# Changing a minibinder against a BlaI/MecI/CopY family regulator

The target is a BlaI/MecI/CopY family transcriptional regulator from Bacteroidales.

Target sequence: MNKKNQSLTRTELHMMNLLWEKGTASVQQLHDELPEPKPPYTTTLSVMQVLTKKGIVTFDKEGRTNIYRPLLNREDYLDSFVDDAKENLFGGSIVNLFSFFAKREKLSKEEMQAILKEMEDDPLPTSPRGGDR

Starting binder: QNPFSFGFSADEIFFNIILYLIRRAKSRSKSGKLIRSLIERAKKVIERIPDPEAKAIATRQLEKILKEQ

Folding the sequences together gives this model.
């Protein structure tokens, strides 16, 4: 499991969702897909430059155009997000994380039990590659 | 870096947790009841997200999961 934490701003996450859907895209293609009202093109370009500097995306040139692709996939982003929340807000306790969530969302006892059972099979992110696999 | 320091609301955080649970349940379990329950909760959380850009992001993420079998 890749534990590399790649924090994204809200705007960066929106761009990543578009890129994950398209697979590869130029800045213009991503900008065209943004909902109205659109930011200026130069703002979209700057976001992609920041994501490149963060190592979250990369690009290959086709002529004068940069064609971007993700280096961070959506599944790894979500894993990192949950791990970060667990470690930084709940003392490394997955049970505390989901208990807080369950209280706030008013989950039924059955829902909470199902969630906790699902998490019991999770290999710890730091689980050694030993015979457990 | 803490992703919460970039302006994510509590509802945005909970939506990402729900997405994590949905993807995990789909990959590790055959419990359709849990997955359906999580999808319904994701829809409710989306409605509470105040920022339109964040709501649009969450909506697209959920739509993608609904298309995946």
């Amino acid at each position: 499991m890749n534990k590399k934490n790649q924090s994204l701003t809200r705007t960066e996450l929106h761009m990543m969702n578009l890129l994950w859907e398209k697979g590869t895209a130029s800045v213009q293609q991503l900008h065209d897909e943004l909902p109205e009202p659109k930011p200026p093109y130069t703002t979209t370009l700057s976001v992609m430059q920041v994501l490149t500097k963060k190592g979250i995306v990369t690009f290959d040139k086709e002529g004068r155009t940069n064609i971007y692709r993700p280096l961070l996939n959506r599944e790894d982003y979500l894993d990192s997000f949950v791990d970060d929340a667990k470690e930084n807000l709940f003392g490394g306790s997955i049970v505390n994380l989901f208990s807080f969530f369950a209280k706030r969302e008013k989950l039924s006892k059955e829902e909470m039990q199902a969630i906790l059972k699902e998490m019991e099979d999770d290999p710890l992110p730091t689980s050694p590659r030993g015979g457990d696999r | 870096q803490n992703p919460f320091s970039f302006g994510f609301s509590a509802d945005e955080i909970f939506f990402n947790i729900i997405l994590y649970l949905i993807r995990r349940a789909k990959s590790r379990s055959k419990s359709g009841k849990l997955i359906r329950s999580l999808i319904e909760r994701a829809k409710k959380v989306i409605e509470r997200i105040p920022d339109p850009e964040a709501k649009a992001i969450a909506t697209r993420q959920l739509e993608k999961i609904l298309k995946e079998q």

All structures and binding outcomes here are computed predictions, not measurements.

## Step 1: Leu19Ala

Leu19, in the binder's first helix, rests against target Leu78. Is Leu19Ala a predicted gain, loss, or neutral change for binding?

Result: Loss. The starting design remains the baseline, the best design so far. The variant cannot be placed reliably on the target, but alanine is probably too short to preserve the hydrophobic contact.

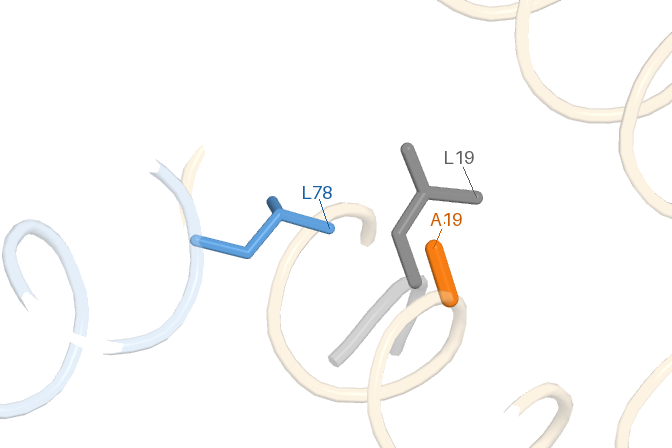
Leu19Ala beside target Leu78, with the old side chain gray, the new one orange and target residues blue. In every panel, a dashed line is a polar contact in that particular model; the description keeps to bonds found in a majority of the models.

## Step 2: Arg24Ile

Binder Arg24, in helix 1, touches target Glu118 and Met119, hydrogen-bonds to the Glu118 backbone and forms a salt bridge with Asp122. With Arg24Ile, would the binder be expected to hold on more firmly?

Result: No, about as firmly as before, so the baseline stays. Isoleucine keeps only the packing against Glu118. Binder Arg28 takes over the backbone hydrogen bond, which may compensate.

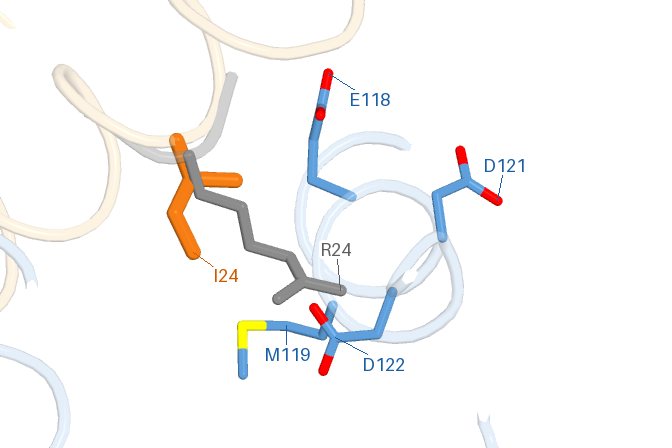
Arg24Ile with target Glu118, Met119, Asp121 and Asp122.

## Step 3: Ser29Gly

Ser29 sits in a binder loop and makes no lasting target contact. Is Ser29Gly predicted to bind worse than the baseline?

Result: No, it is equivalent, and serine stays. Glycine also lacks a steady partner. New contacts from binder Tyr20 to target Leu124 and binder Arg28 to target Asp121 apparently add little.

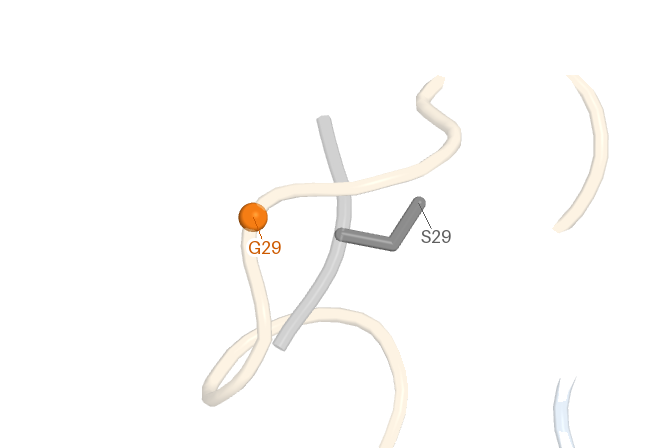
Ser29Gly, with the old binder laid onto the new pose and no target residue near enough to draw.

## Step 4: Phe8Thr

Binder loop residue Phe8 lies against target Arg10 and Leu13. Good or bad for predicted binding: Phe8Thr?

Result: Neither good nor bad, and the change is dropped. The smaller threonine only grazes Arg10. New packing of binder Lys30 against target Glu118 and binder Arg60 against target Glu21 may offset the missing ring.

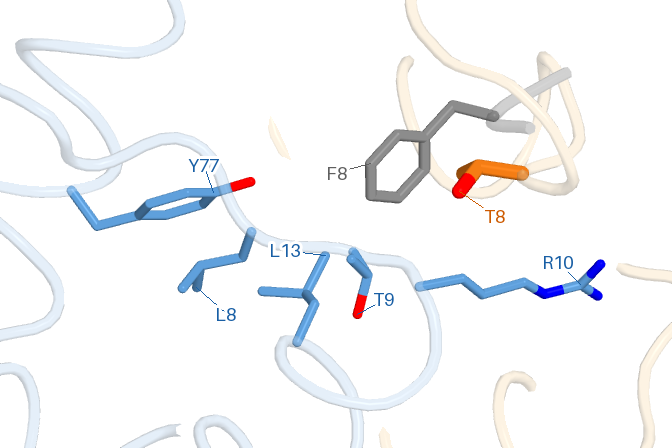
Phe8Thr with target Leu8, Thr9, Arg10, Leu13 and Tyr77.

## Step 5: Arg24Tyr

Binder Arg24 still engages target Glu118, Met119 and Asp122. Should Arg24Tyr be labelled gain, loss, or neutral for modelled binding?

Result: Loss, so arginine stays. No dependable pose emerges. Since isoleucine is tolerated, the bulky, rigid ring is a likelier cause than the lost charge alone.

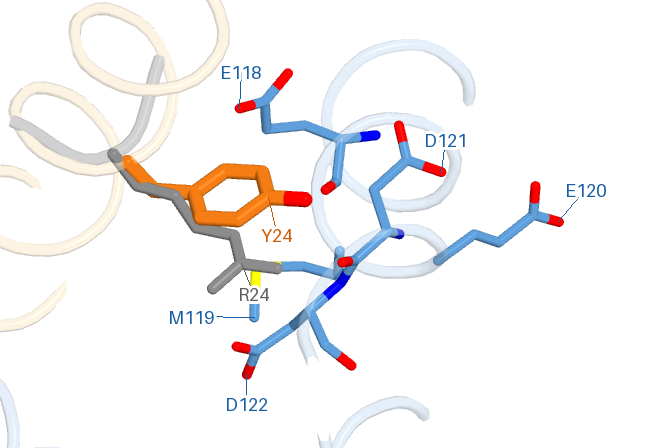
Arg24Tyr laid onto the earlier pose, beside target Glu118 through Asp122.

## Step 6: Ala25Tyr

Ala25, in binder helix 1, just brushes target Glu118. Would Ala25Tyr give a firmer predicted hold?

Result: No, about the same, and alanine stays. Tyrosine reaches target Ile115 and Glu118, but packing is lost between binder Tyr20 and target Met119, and between binder Arg24 and target Glu118. The ring seems to trade one set of contacts for another.

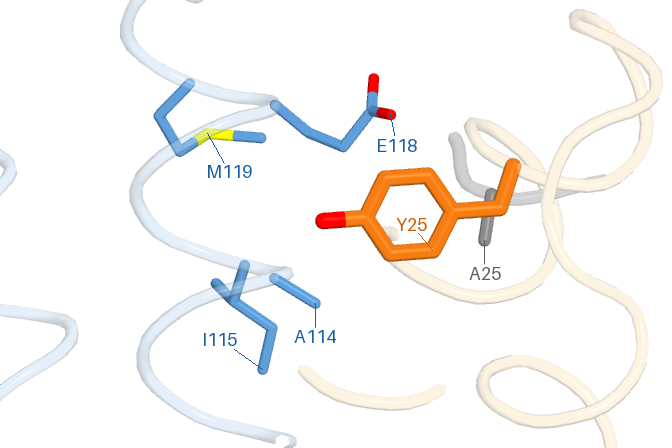
Ala25Tyr with target Ala114, Ile115, Glu118 and Met119.

## Step 7: Asp11Leu

Binder Asp11, in helix 1, lies near target Glu105, another negative charge. Is Asp11Leu computed to bind worse than the baseline?

Result: No, it is equivalent, and is not kept. Leucine removes the like charge, and its backbone hydrogen-bonds to Glu105. However, the binder shifts and its Ile18 leaves target Phe101, among other rearrangements that may cancel any benefit.

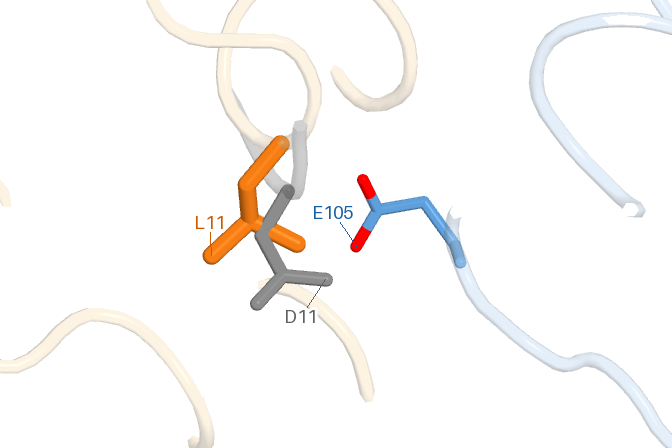
Asp11Leu near target Glu105, with the old binder laid onto the new pose.

## Step 8: Phe4Met

Phe4, in the binder's opening loop, touches target Ala85 and Leu89. Is Phe4Met good or bad for expected binding?

Result: Neither, so phenylalanine stays. Methionine finds no lasting contact, while binder Ile17 meets target Phe101 and binder Gln61 hydrogen-bonds to target Asn17. The ring appears dispensable in this baseline.

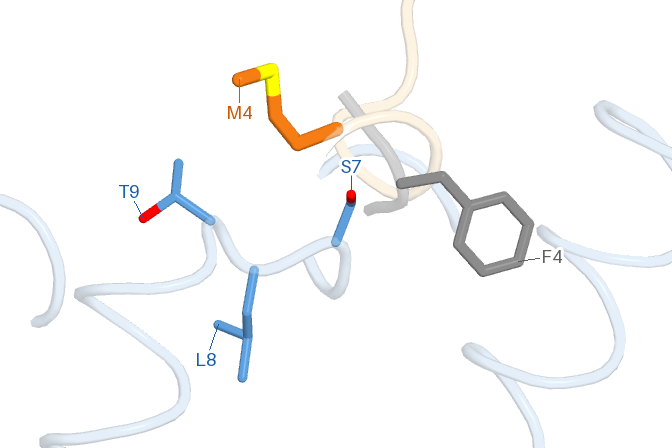
Phe4Met near target Ser7, Leu8 and Thr9, with the old binder laid onto the new pose.

## Step 9: Ile13Leu

Binder Ile13, in helix 1, leans on target Phe81. Gain, loss, or neutral: what is the binding prediction for Ile13Leu?

Result: Neutral, leaving the baseline unchanged. Leucine meets the same ring, suggesting that either hydrophobic shape serves.

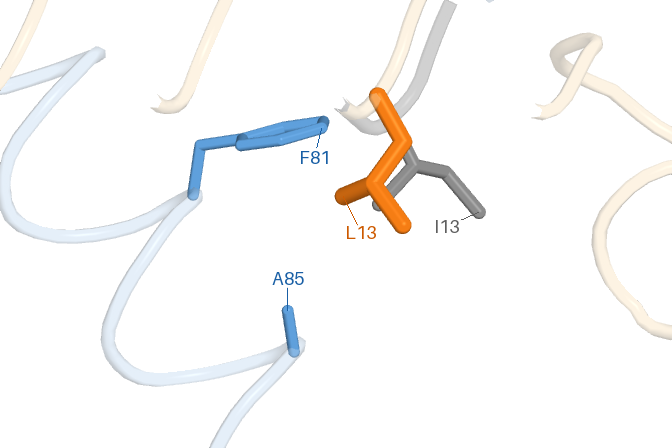
Ile13Leu with target Phe81 and Ala85.

## Step 10: Gln61Met

Gln61, in binder helix 3, sits against target Asn17. With Gln61Met, would the modelled binder hold on more firmly?

Result: Yes, more firmly, and this becomes the baseline. Methionine still touches Asn17, and its less polar side chain may be easier to bury than an amide. New contacts elsewhere could also contribute: binder Ser29 hydrogen-bonds to target Glu118, while binder Ile17 and Arg60 pack against target Phe101 and Glu21, respectively.

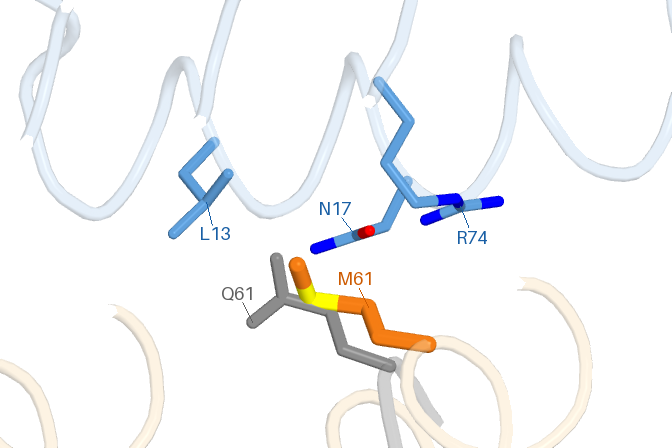
Gln61Met with target Leu13, Asn17 and Arg74.

## Step 11: Ile57Leu

Binder Ile57, also in helix 3, now contacts target His14 and Asn17. Is Ile57Leu expected to bind worse than the baseline?

Result: No, it is equivalent, and isoleucine stays. Leucine keeps target His14 and exchanges Asn17 for Leu13, apparently an even trade between equally sized side chains.

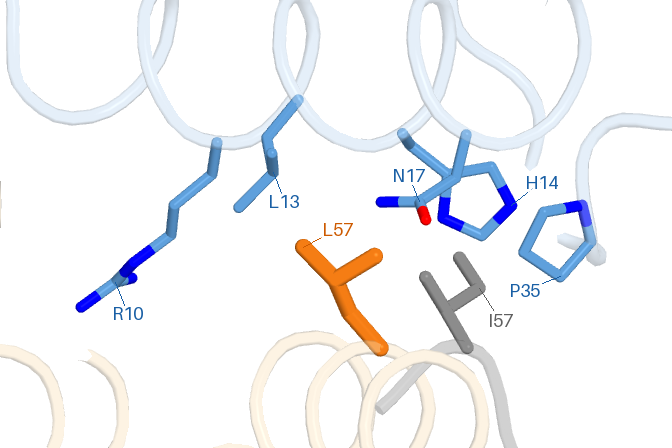
Ile57Leu with target Arg10, Leu13, His14, Asn17 and Pro35.

## Step 12: Glu53Gln

Glu53, in binder helix 3, rests on Pro35 in a target loop. Good or bad for computed binding: Glu53Gln?

Result: Good, by a large margin, and it joins Gln61Met in the baseline. Glutamine packs against target Pro35 and Pro37 and hydrogen-bonds to both backbones. Its amide can donate hydrogen bonds to carbonyl oxygens, which charged glutamate cannot, and this probably underlies the gain. The binder's opening loop also rearranges, moving Phe6 from target Phe81, Asp84 and Ala85 to target Ser7 and Thr9.

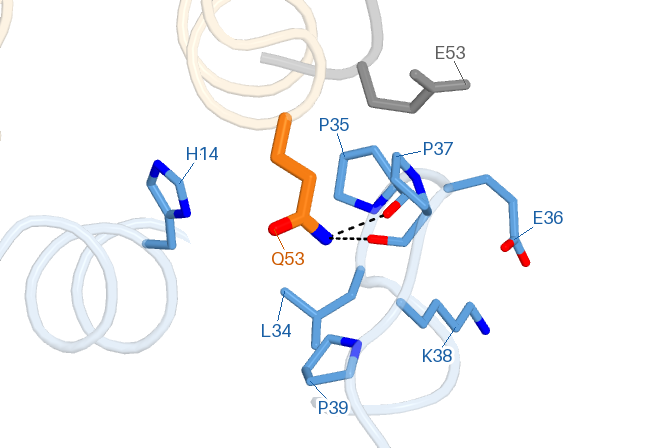
Glu53Gln with target His14 and Leu34 through Pro39, the old binder laid onto the new pose.

## Step 13: Leu34Phe

Binder Leu34, in helix 2, touches target Ala114 and Glu118. Is Leu34Phe a gain, a loss, or neutral for predicted binding?

Result: Loss, so leucine stays. Phenylalanine contacts target Ala114 and Ile115, but hydrogen bonds from binder Ser29 to target Glu118 and binder Ser37 to target Glu111 disappear. Leucine's particular size and shape may let these neighbors settle into place.

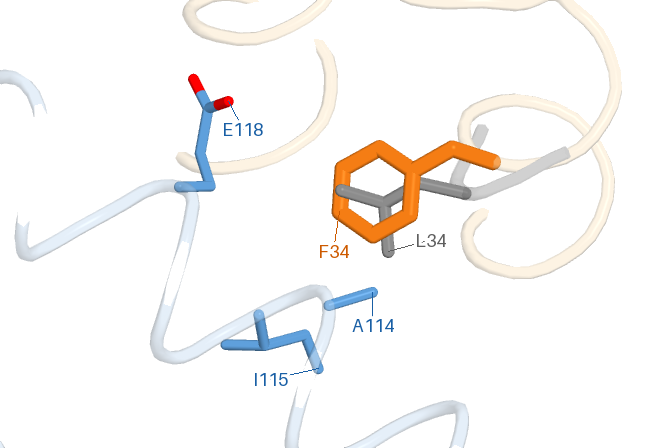
Leu34Phe with target Ala114, Ile115 and Glu118.

## Step 14: Arg60Phe

Arg60, in binder helix 3, lies along target Glu21 and forms salt bridges with it and Glu33. Would Arg60Phe be predicted to hold the target more firmly?

Result: No, far less firmly, and arginine stays. The ring reaches target Leu18 but cannot pair with the glutamates, which probably explains the loss. Binder Phe6 also reverts to its earlier partners.

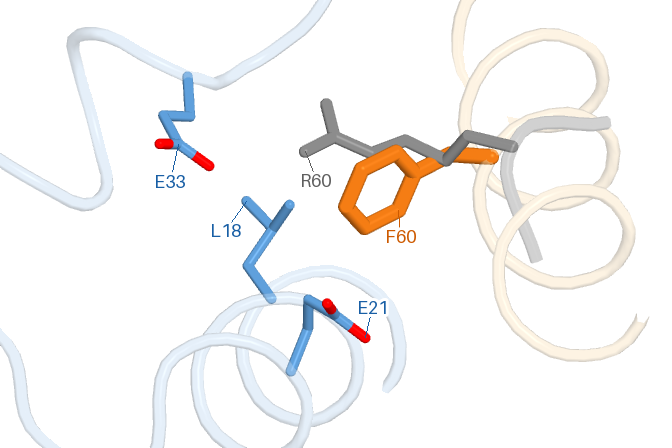
Arg60Phe with target Leu18, Glu21 and Glu33.

## Step 15: Ile18Tyr

Binder Ile18, in helix 1, presses against target Phe101. Is Ile18Tyr worse than the baseline in modelled binding?

Result: Yes, it is worse, and is dropped. Tyrosine keeps Phe101 and hydrogen-bonds to target Glu105, yet binder Ser29 and Leu34 lose contacts with target Glu118. Accommodating the ring may cost more than the new bond returns.

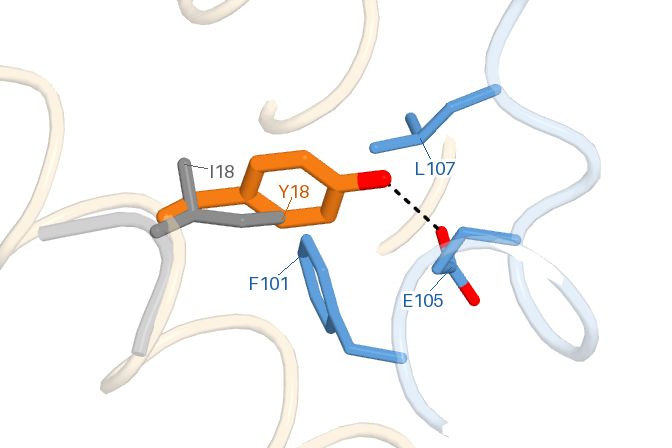
Ile18Tyr with target Phe101, Glu105 and Leu107.

## Step 16: Leu34Pro

Binder Leu34 still sits against target Ala114 and Glu118. Is Leu34Pro good or bad for predicted binding?

Result: Bad, by a wide margin, so the baseline stands. Proline makes no stable target contact, the pose moves, and binder Phe8 leaves target Thr9 and Arg10. Lacking both leucine's reach and a backbone amide hydrogen, proline probably sacrifices packing and disturbs helix 2.

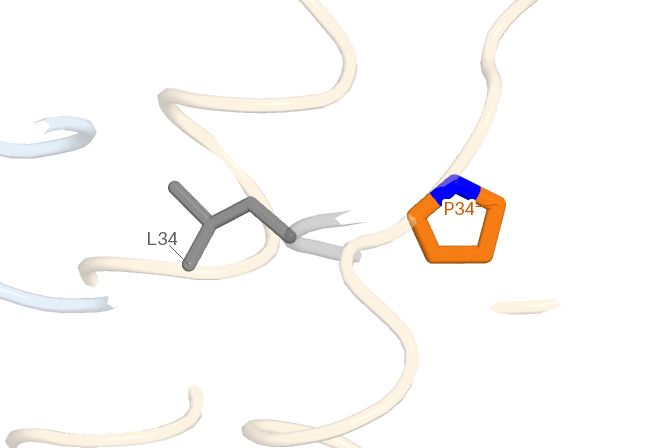
Leu34Pro, with the old binder laid onto the new pose and no target residue near enough to draw.

## The final design

The best design, Glu53Gln + Gln61Met, is predicted to bind far better than the start, with a confidently modelled interface.

Final binder: QNPFSFGFSADEIFFNIILYLIRRAKSRSKSGKLIRSLIERAKKVIERIPDPQAKAIATRMLEKILKEQ

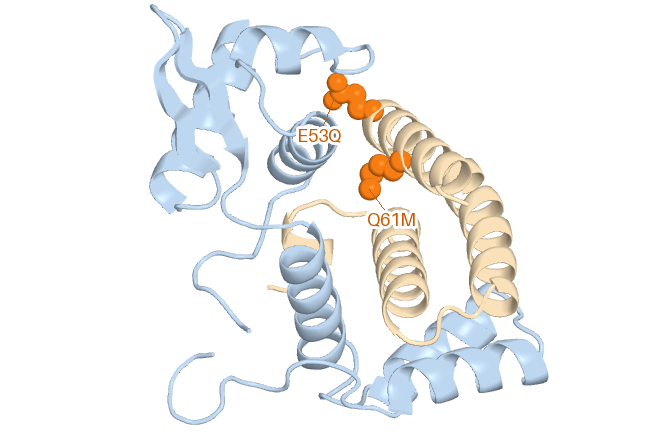
The final complex, with the target pale blue, the binder pale orange and the side chains of Glu53Gln + Gln61Met as orange spheres.

## What this target wants

On binder helix 3, the predictions favor a hydrogen-bond donor such as glutamine at 53 for the backbone of target Pro35 and Pro37, a positive side chain at 60 for target Glu21 and Glu33, and methionine at 61 against target Asn17.

They also favor medium-sized aliphatic side chains at binder positions 18, 19 and 34, facing target Phe101, Leu78 and Ala114, respectively. Binder Ile17, Tyr20 and Leu21 cover further hydrophobic surface, though no step tests them. Binder positions 13 and 57 accept leucine or isoleucine, and 24 accepts arginine or isoleucine.

In the binder, the predictions argue against alanine at 19, proline at 34, and the aromatic replacements tried at 18, 24, 34 and 60, even where a ring adds a contact of its own.